A cysteine in a strand of the target lies at the centre of this site, its backbone paired with a 64-residue minibinder. The target is a CobQ/CobB/MinD/ParA nucleotide binding domain-containing protein from Gammaproteobacteria. All structures and binding outcomes here are computed predictions, and none comes from an assay.

Target sequence: MIYLIAGRKGGSGKSTVTMNLGVALAHDKQDVIIVDADKQSSSSTWVLERSRYQKDLPKIHCVAKYDDISDSLEDLDSRYGCVLVDPAGRDSEEMRSAMTVAHVLIVPLRPSQLDLDTVPELMKIIKDSKRINPRLKVLSVLSICPTNPIINEISDAKEYLSEFPEINLLDSIICDRKIYRDCVSDGLGVLESKTSSESAKKAKQEIVNFKNEVMSYGH

Starting binder: MSDADDLLDSDIPVYLPDDSQISPEQREALTFVRLDDDGPHIPVDDDNIFHRVDRDEDGDFHVQ

Modelled complex:
Amino acid sequence: MIYLIAGRKGGSGKSTVTMNLGVALAHDKQDVIIVDADKQSSSSTWVLERSRYQKDLPKIHCVAKYDDISDSLEDLDSRYGCVLVDPAGRDSEEMRSAMTVAHVLIVPLRPSQLDLDTVPELMKIIKDSKRINPRLKVLSVLSICPTNPIINEISDAKEYLSEFPEINLLDSIICDRKIYRDCVSDGLGVLESKTSSESAKKAKQEIVNFKNEVMSYGH
Amino acid sequence: MSDADDLLDSDIPVYLPDDSQISPEQREALTFVRLDDDGPHIPVDDDNIFHRVDRDEDGDFHVQ
């Protein structure tokens, strides 16, 4: 299964989603490879940190490749159970080529106007890609969400996104938590953290819910 | 992709420029390959520097 993660550079939690989904699938005994298709991505640092200092944890392979990656993705899909693609931005050669062969597109979005304003342009790219790849399932997850229950941003984002029938908005959300950033620095996913705080328990539950919901669309 | 597969999923030897083989620990920790236009690149040392690898006449990898 080829999972393409497309999001704003530096703002939507694209790498956090990619790394934590990869970790969750690896602990489910899946063969996981990350395709780092962004020359300025932090995925290489995370994979290197993991391979050097996290030797008792499940291995996650990584290949960095650029430009037209469609043939490489199909080849990797023949050998790995889960191929996670982390491209440069939403409108790159890597992203467009990956959309032609991907099974699932995951779009992390902050519940903010800055992120939501990118959705109409992304829909044009998705519709064009579906002409070549009609099997493509398009999922969105609200990411970097506030933990304050008084804030209406999540419900407003859900209402706006309901106007795009091509997007399956997940019930799962991923909140803004320090543990996500700390784990990225250590070559870990949150499911591998030894921290027992309430924030850590909630982060772990968020990733379990997210992985389960994503996998329900992979059938 | 065959060179990436052989680097990630095999025990094919990898030699440093001084013709010494990378340690068994380094070979086991090799989980990342960068595929550039001039061929595959791997991290060799504790730094984050990637070095091009070529196959020699025997099919073994040689860090450049």

Each mutant is made from the current lead, the best design up to that point, and is compared with it.

F32V in the binder is predicted to strengthen binding greatly. On the binder's strand, F32 rests against target S44, V47, L48, C62 and A64. Valine keeps all but A64, and binder T31 gains a hydrogen bond to target S51. The smaller, strand-favoring side chain probably lets this segment seat better. This mutant becomes the current lead.

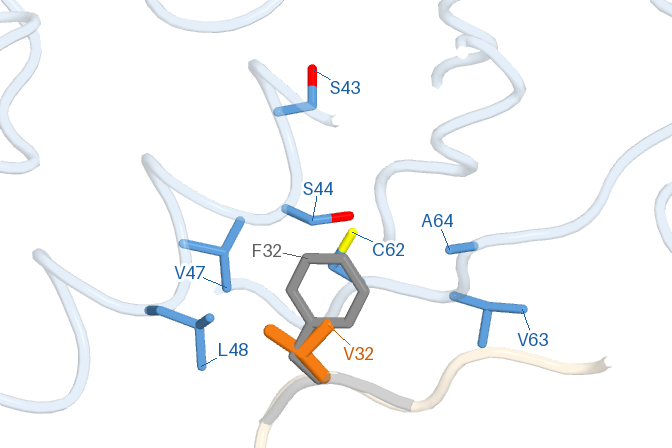
F32V beside target V47, L48 and C62, with the old side chain gray, the new one orange and target residues blue. Throughout, dashed lines are the polar contacts of just the one model drawn; the text follows the consensus of the predictions, so the two can differ.

Due to D5Y, the modelled interaction is reinforced. In the binder's first helix, D5 forms a salt bridge with target R79 but sits near the like charge of D75. Tyrosine lies against target D75, L76, R79 and Y80 and hydrogen-bonds to the D75 and L76 backbone. Broader packing and less repulsion likely outweigh the lost bridge. The change is kept.

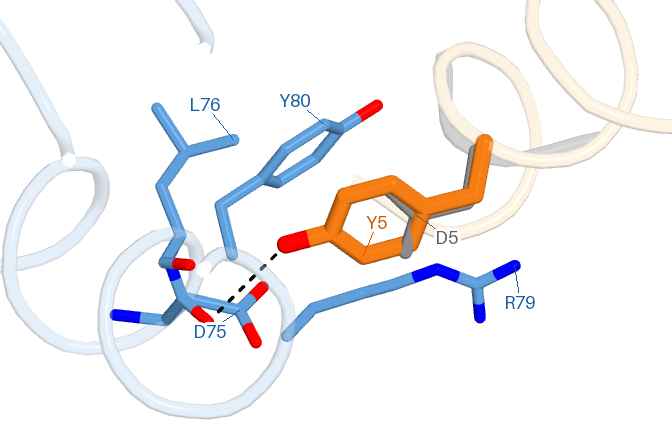
D5Y with target D75, L76, R79 and Y80.

E28Q yields a binder expected to grip the target about as firmly as the current lead. This second-helix position loses its salt bridge and packing with target K59 but keeps a backbone hydrogen bond, suggesting that the charge pair adds little. E28 stays.

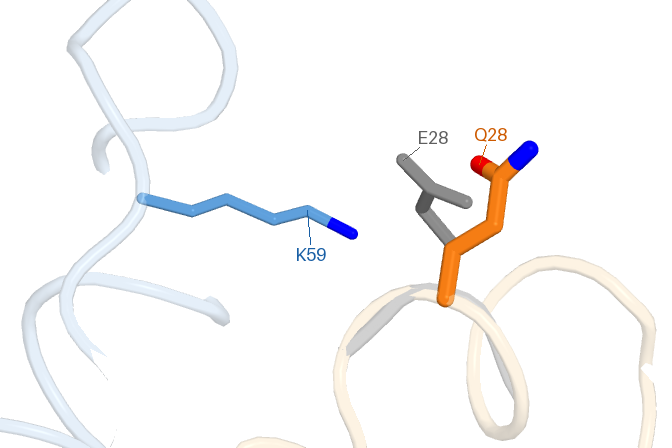
E28Q next to target K59.

Y5F leaves predicted binding essentially as is. Phenylalanine gives up the hydrogen bonds to the target backbone yet still covers D75, L76, R79 and Y80, so the ring appears to matter more than the hydroxyl. The current lead keeps Y5.

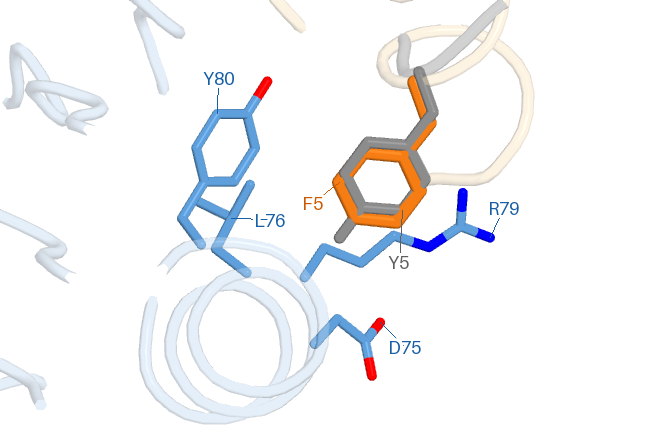
Y5F among target D75, L76, R79 and Y80.

With D9N+D19G, the computed interaction is reinforced. In the current lead, first-helix D9 only grazes target H61, whereas N9 hydrogen-bonds to target Y80. Binder loop position 19 makes no lasting contact in either form, and binder Y5 loses its hold on target D75 and L76. The new bond may help, but neither change is tested alone, so the credit cannot be assigned. Both carry forward.

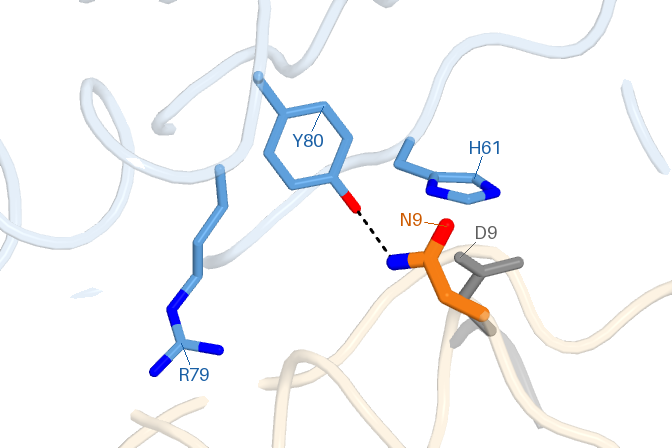
D9N near target H61, R79 and Y80.

E28Q, repeated on this new background, gives a binder predicted to hold on about as firmly as the current lead. Again only the backbone hydrogen bond to target K59 survives, and the change is not adopted.

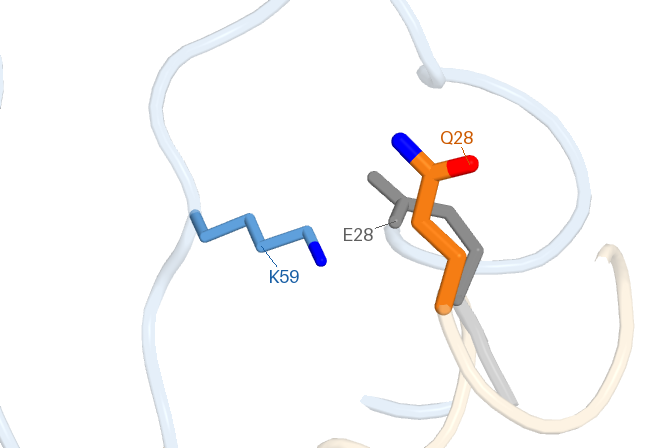
E28Q and target K59.

D46E in a binder loop makes no real difference to predicted binding. Aspartate forms a salt bridge with target R52, while the longer glutamate hardly meets it. This bridge seems dispensable, perhaps because water competes well for both charges. D46 remains.

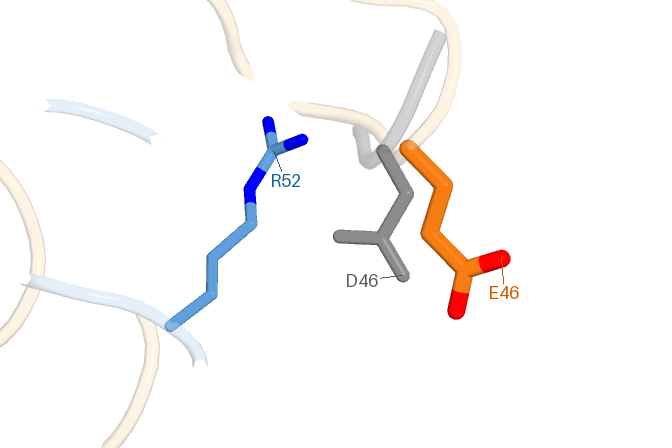
D46E beside target R52.

Due to L8Y, the modelled interaction is severely undermined. L8, in the binder's first helix, leans on target H61. Tyrosine retains that contact, reaches V63 and hydrogen-bonds to the C62 backbone. These added contacts do not explain the loss, though a large polar ring may be hard to accommodate beside the paired strands. L8 is retained.

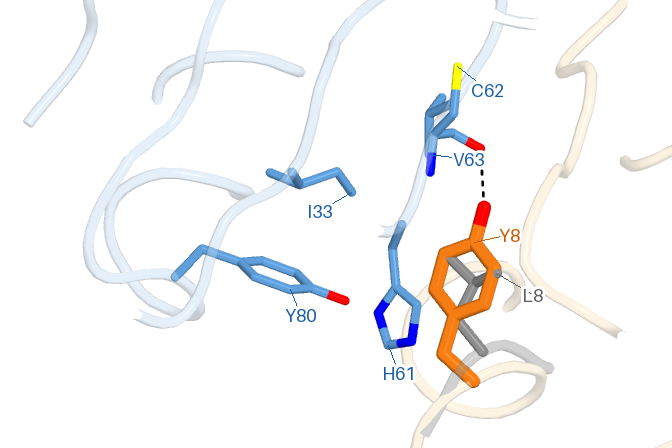
L8Y with target I33, H61, C62, V63 and Y80.

D46W yields a binder whose predicted grip roughly matches that of the current lead. Tryptophan trades the salt bridge for packing and a backbone hydrogen bond with target R52, while binder D45 loses its own backbone bond to that arginine. The position appears tolerant of very different side chains, and D46 stays.

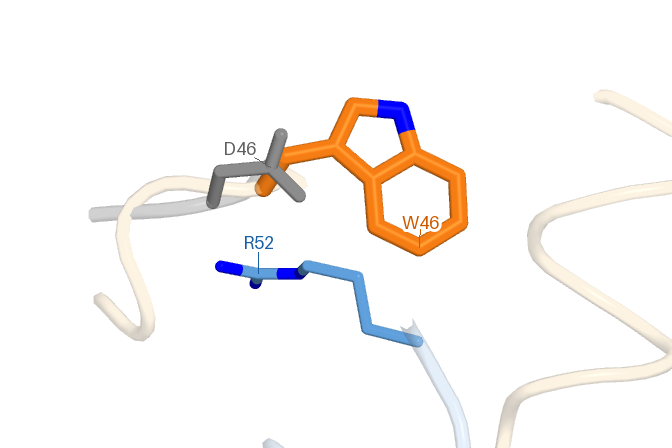
D46W beside target R52.

V33F+L35M in the binder's strand is predicted to weaken binding sharply. The backbone hydrogen bonds to target C62 and A64 persist. F33 now touches target V63, while M35 loses V63 and keeps K65; the bridge from binder D46 to target R52 also goes. Bulk at 33 may disturb the fit, but either change could be responsible, and neither is kept.

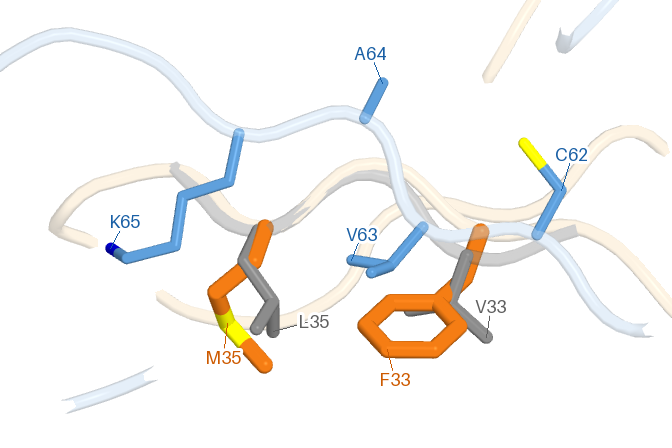
V33F+L35M along target C62, V63, A64 and K65.

Under Y5F+S23P, the computed interaction is undisturbed. Either ring at binder position 5 sits against target R79 and Y80, and loop position 23 has no steady contact as serine or proline. The hydroxyl again looks optional. The current lead stands.

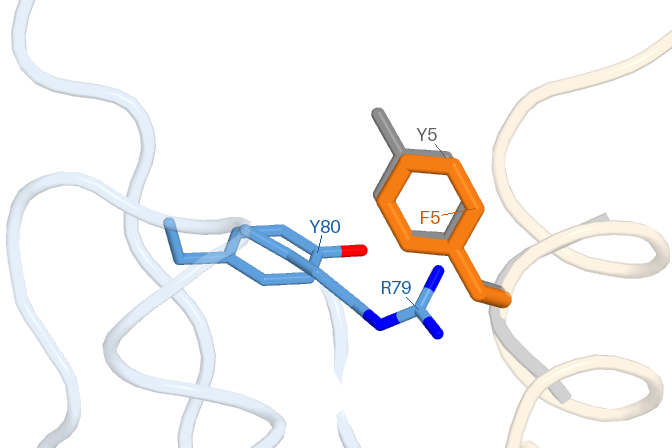
Y5F with target R79 and Y80.

R34Y produces a binder expected to hold the target about as tightly as the current lead. Both side chains lie across target A64 and Y66 from the binder's strand, although binder L35 loses touch with target V63 in the mutant. Position 34 probably contributes surface more than charge. R34 is left in place.

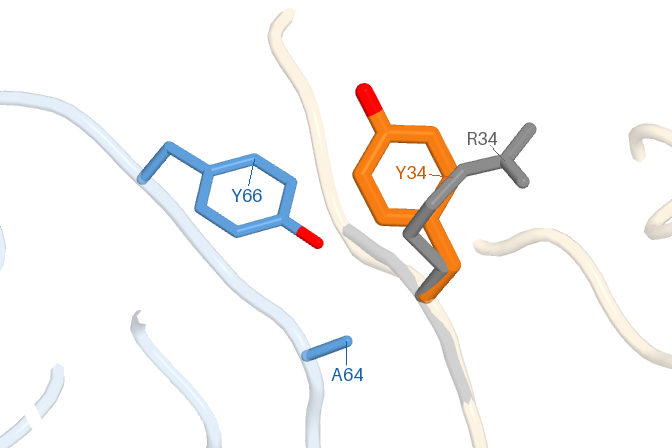
R34Y alongside target A64 and Y66.

A29G in the binder's second helix greatly weakens predicted binding. A29 makes a backbone hydrogen bond to target S51, and the mutant cannot be placed reliably on the target. Glycine could in principle make the same bond, so a more flexible, less stable helix is a plausible cause. A29 stays.

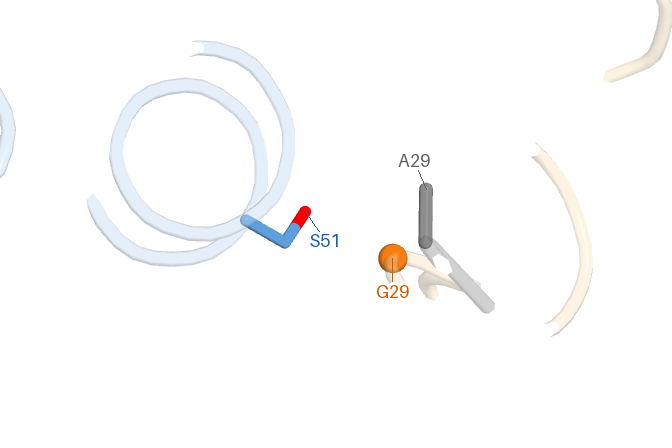
A29G near target S51, with the mutant laid onto the current lead's pose.

With I49T, the modelled interaction is much the same. Neither residue at this binder loop position engages the target steadily. The salt bridge between binder D46 and target R52 disappears, once more at no evident cost. The change is not carried forward.

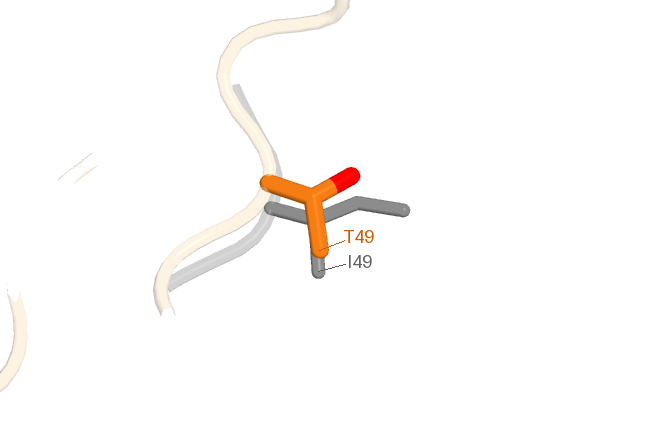
I49T, with no target residue close enough to be drawn.

P43D yields a binder predicted to grip far less firmly than the current lead. The loop proline rests on target L48, and with aspartate no dependable bound arrangement emerges. A charge likely suits this nonpolar spot poorly, and the loop may also miss proline's rigidity. P43 is kept.

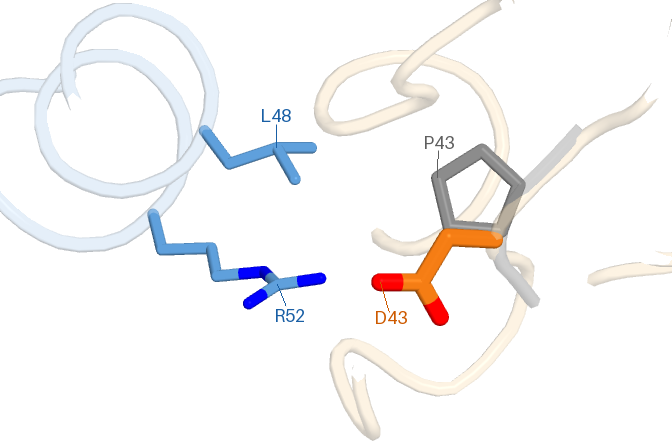
P43D near target L48 and R52, with the mutant overlaid on the current lead's pose.

L8N in the binder weakens computed binding. Asparagine still meets target H61, but binder A29 loses its backbone hydrogen bond to target S51. Taken with L8Y, this suggests that position 8 needs leucine's shape and nonpolar character, since both a smaller and a larger polar side chain do worse. The current lead is unchanged.

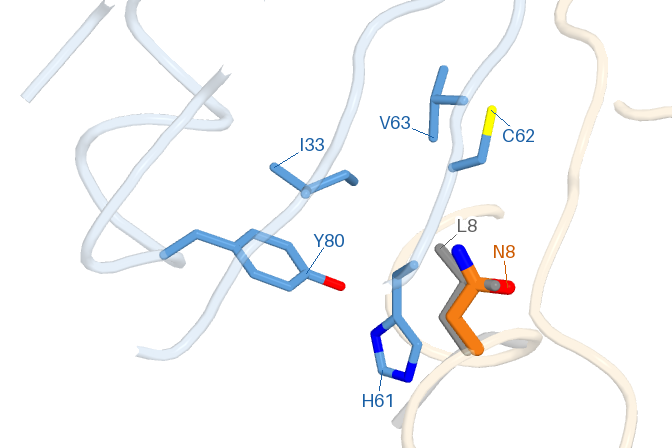
L8N with target I33, H61, C62, V63 and Y80.

Due to L8K+L35Y, the predicted interaction is badly undermined. K8 stays against target H61 and adds a hydrogen bond to the C62 backbone, while Y35 preserves leucine's contacts with target V63, A64 and K65. Binder M1 gains contacts with target K65 and D75, but binder E28 and A29 lose their backbone bonds to K59 and S51. The result fits a dislike of polar residues at position 8, though L35Y may share the blame. Both are dropped.

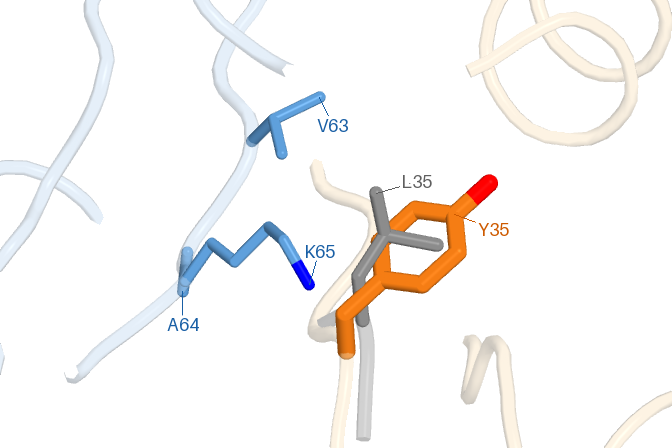
L35Y beside target V63, A64 and K65.

V33Y gives a binder expected to hold the target far more weakly than the current lead. V33 pairs its backbone with target C62 and A64, and the mutant's placement is too uncertain to read contacts from. A ring may be too bulky here, which would also fit V33F+L35M. V33 remains.

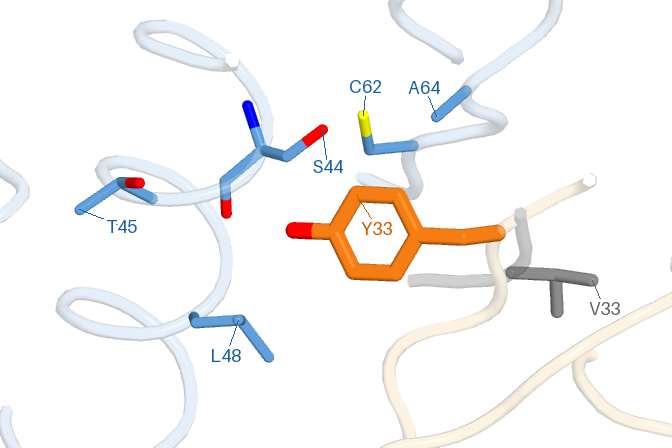
V33Y near target S44, T45, L48, C62 and A64, with the mutant laid onto the current lead's pose.

The best design overall is D5Y+D9N+D19G+F32V, which has a confidently modelled interface and is predicted to bind far better than the start.

Final binder: MSDAYDLLNSDIPVYLPDGSQISPEQREALTVVRLDDDGPHIPVDDDNIFHRVDRDEDGDFHVQ

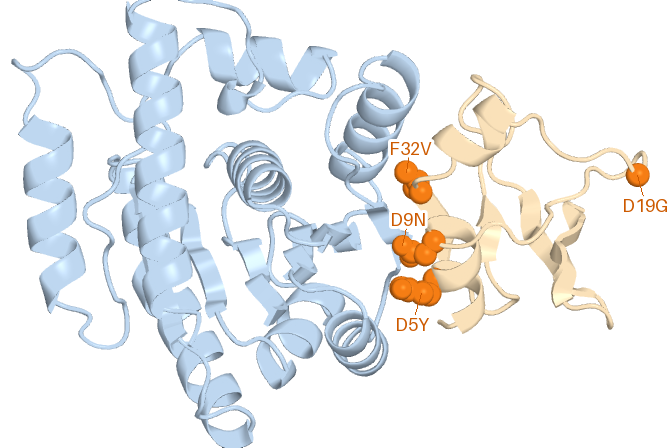
The final complex, with the target pale blue, the binder pale orange and side chains that differ from the start as orange spheres.

The predictions favor a binder whose residues 31 to 35 pair backbone to backbone with target C62 and A64. Compact nonpolar side chains suit this stretch: valine at 32 against target V47 and L48, valine at 33, and probably leucine at 35, which is never varied alone. In the first helix, they favor an aromatic ring at 5 against target R79 and Y80, and leucine at 8 against H61. Asparagine at 9, bonded to target Y80, is supported only together with G19. Binder A29 near target S51 and binder P43 on target L48 are worth preserving.

The changes to avoid, by these predictions, are aromatic bulk at 32 or 33, polar or charged residues at 8, glycine at 29 and aspartate at 43. Binder positions 23, 28, 34, 46 and 49 tolerate the changes tried, and the salt bridges to target K59 and R52 appear to count for much less than a close fit around the paired strands.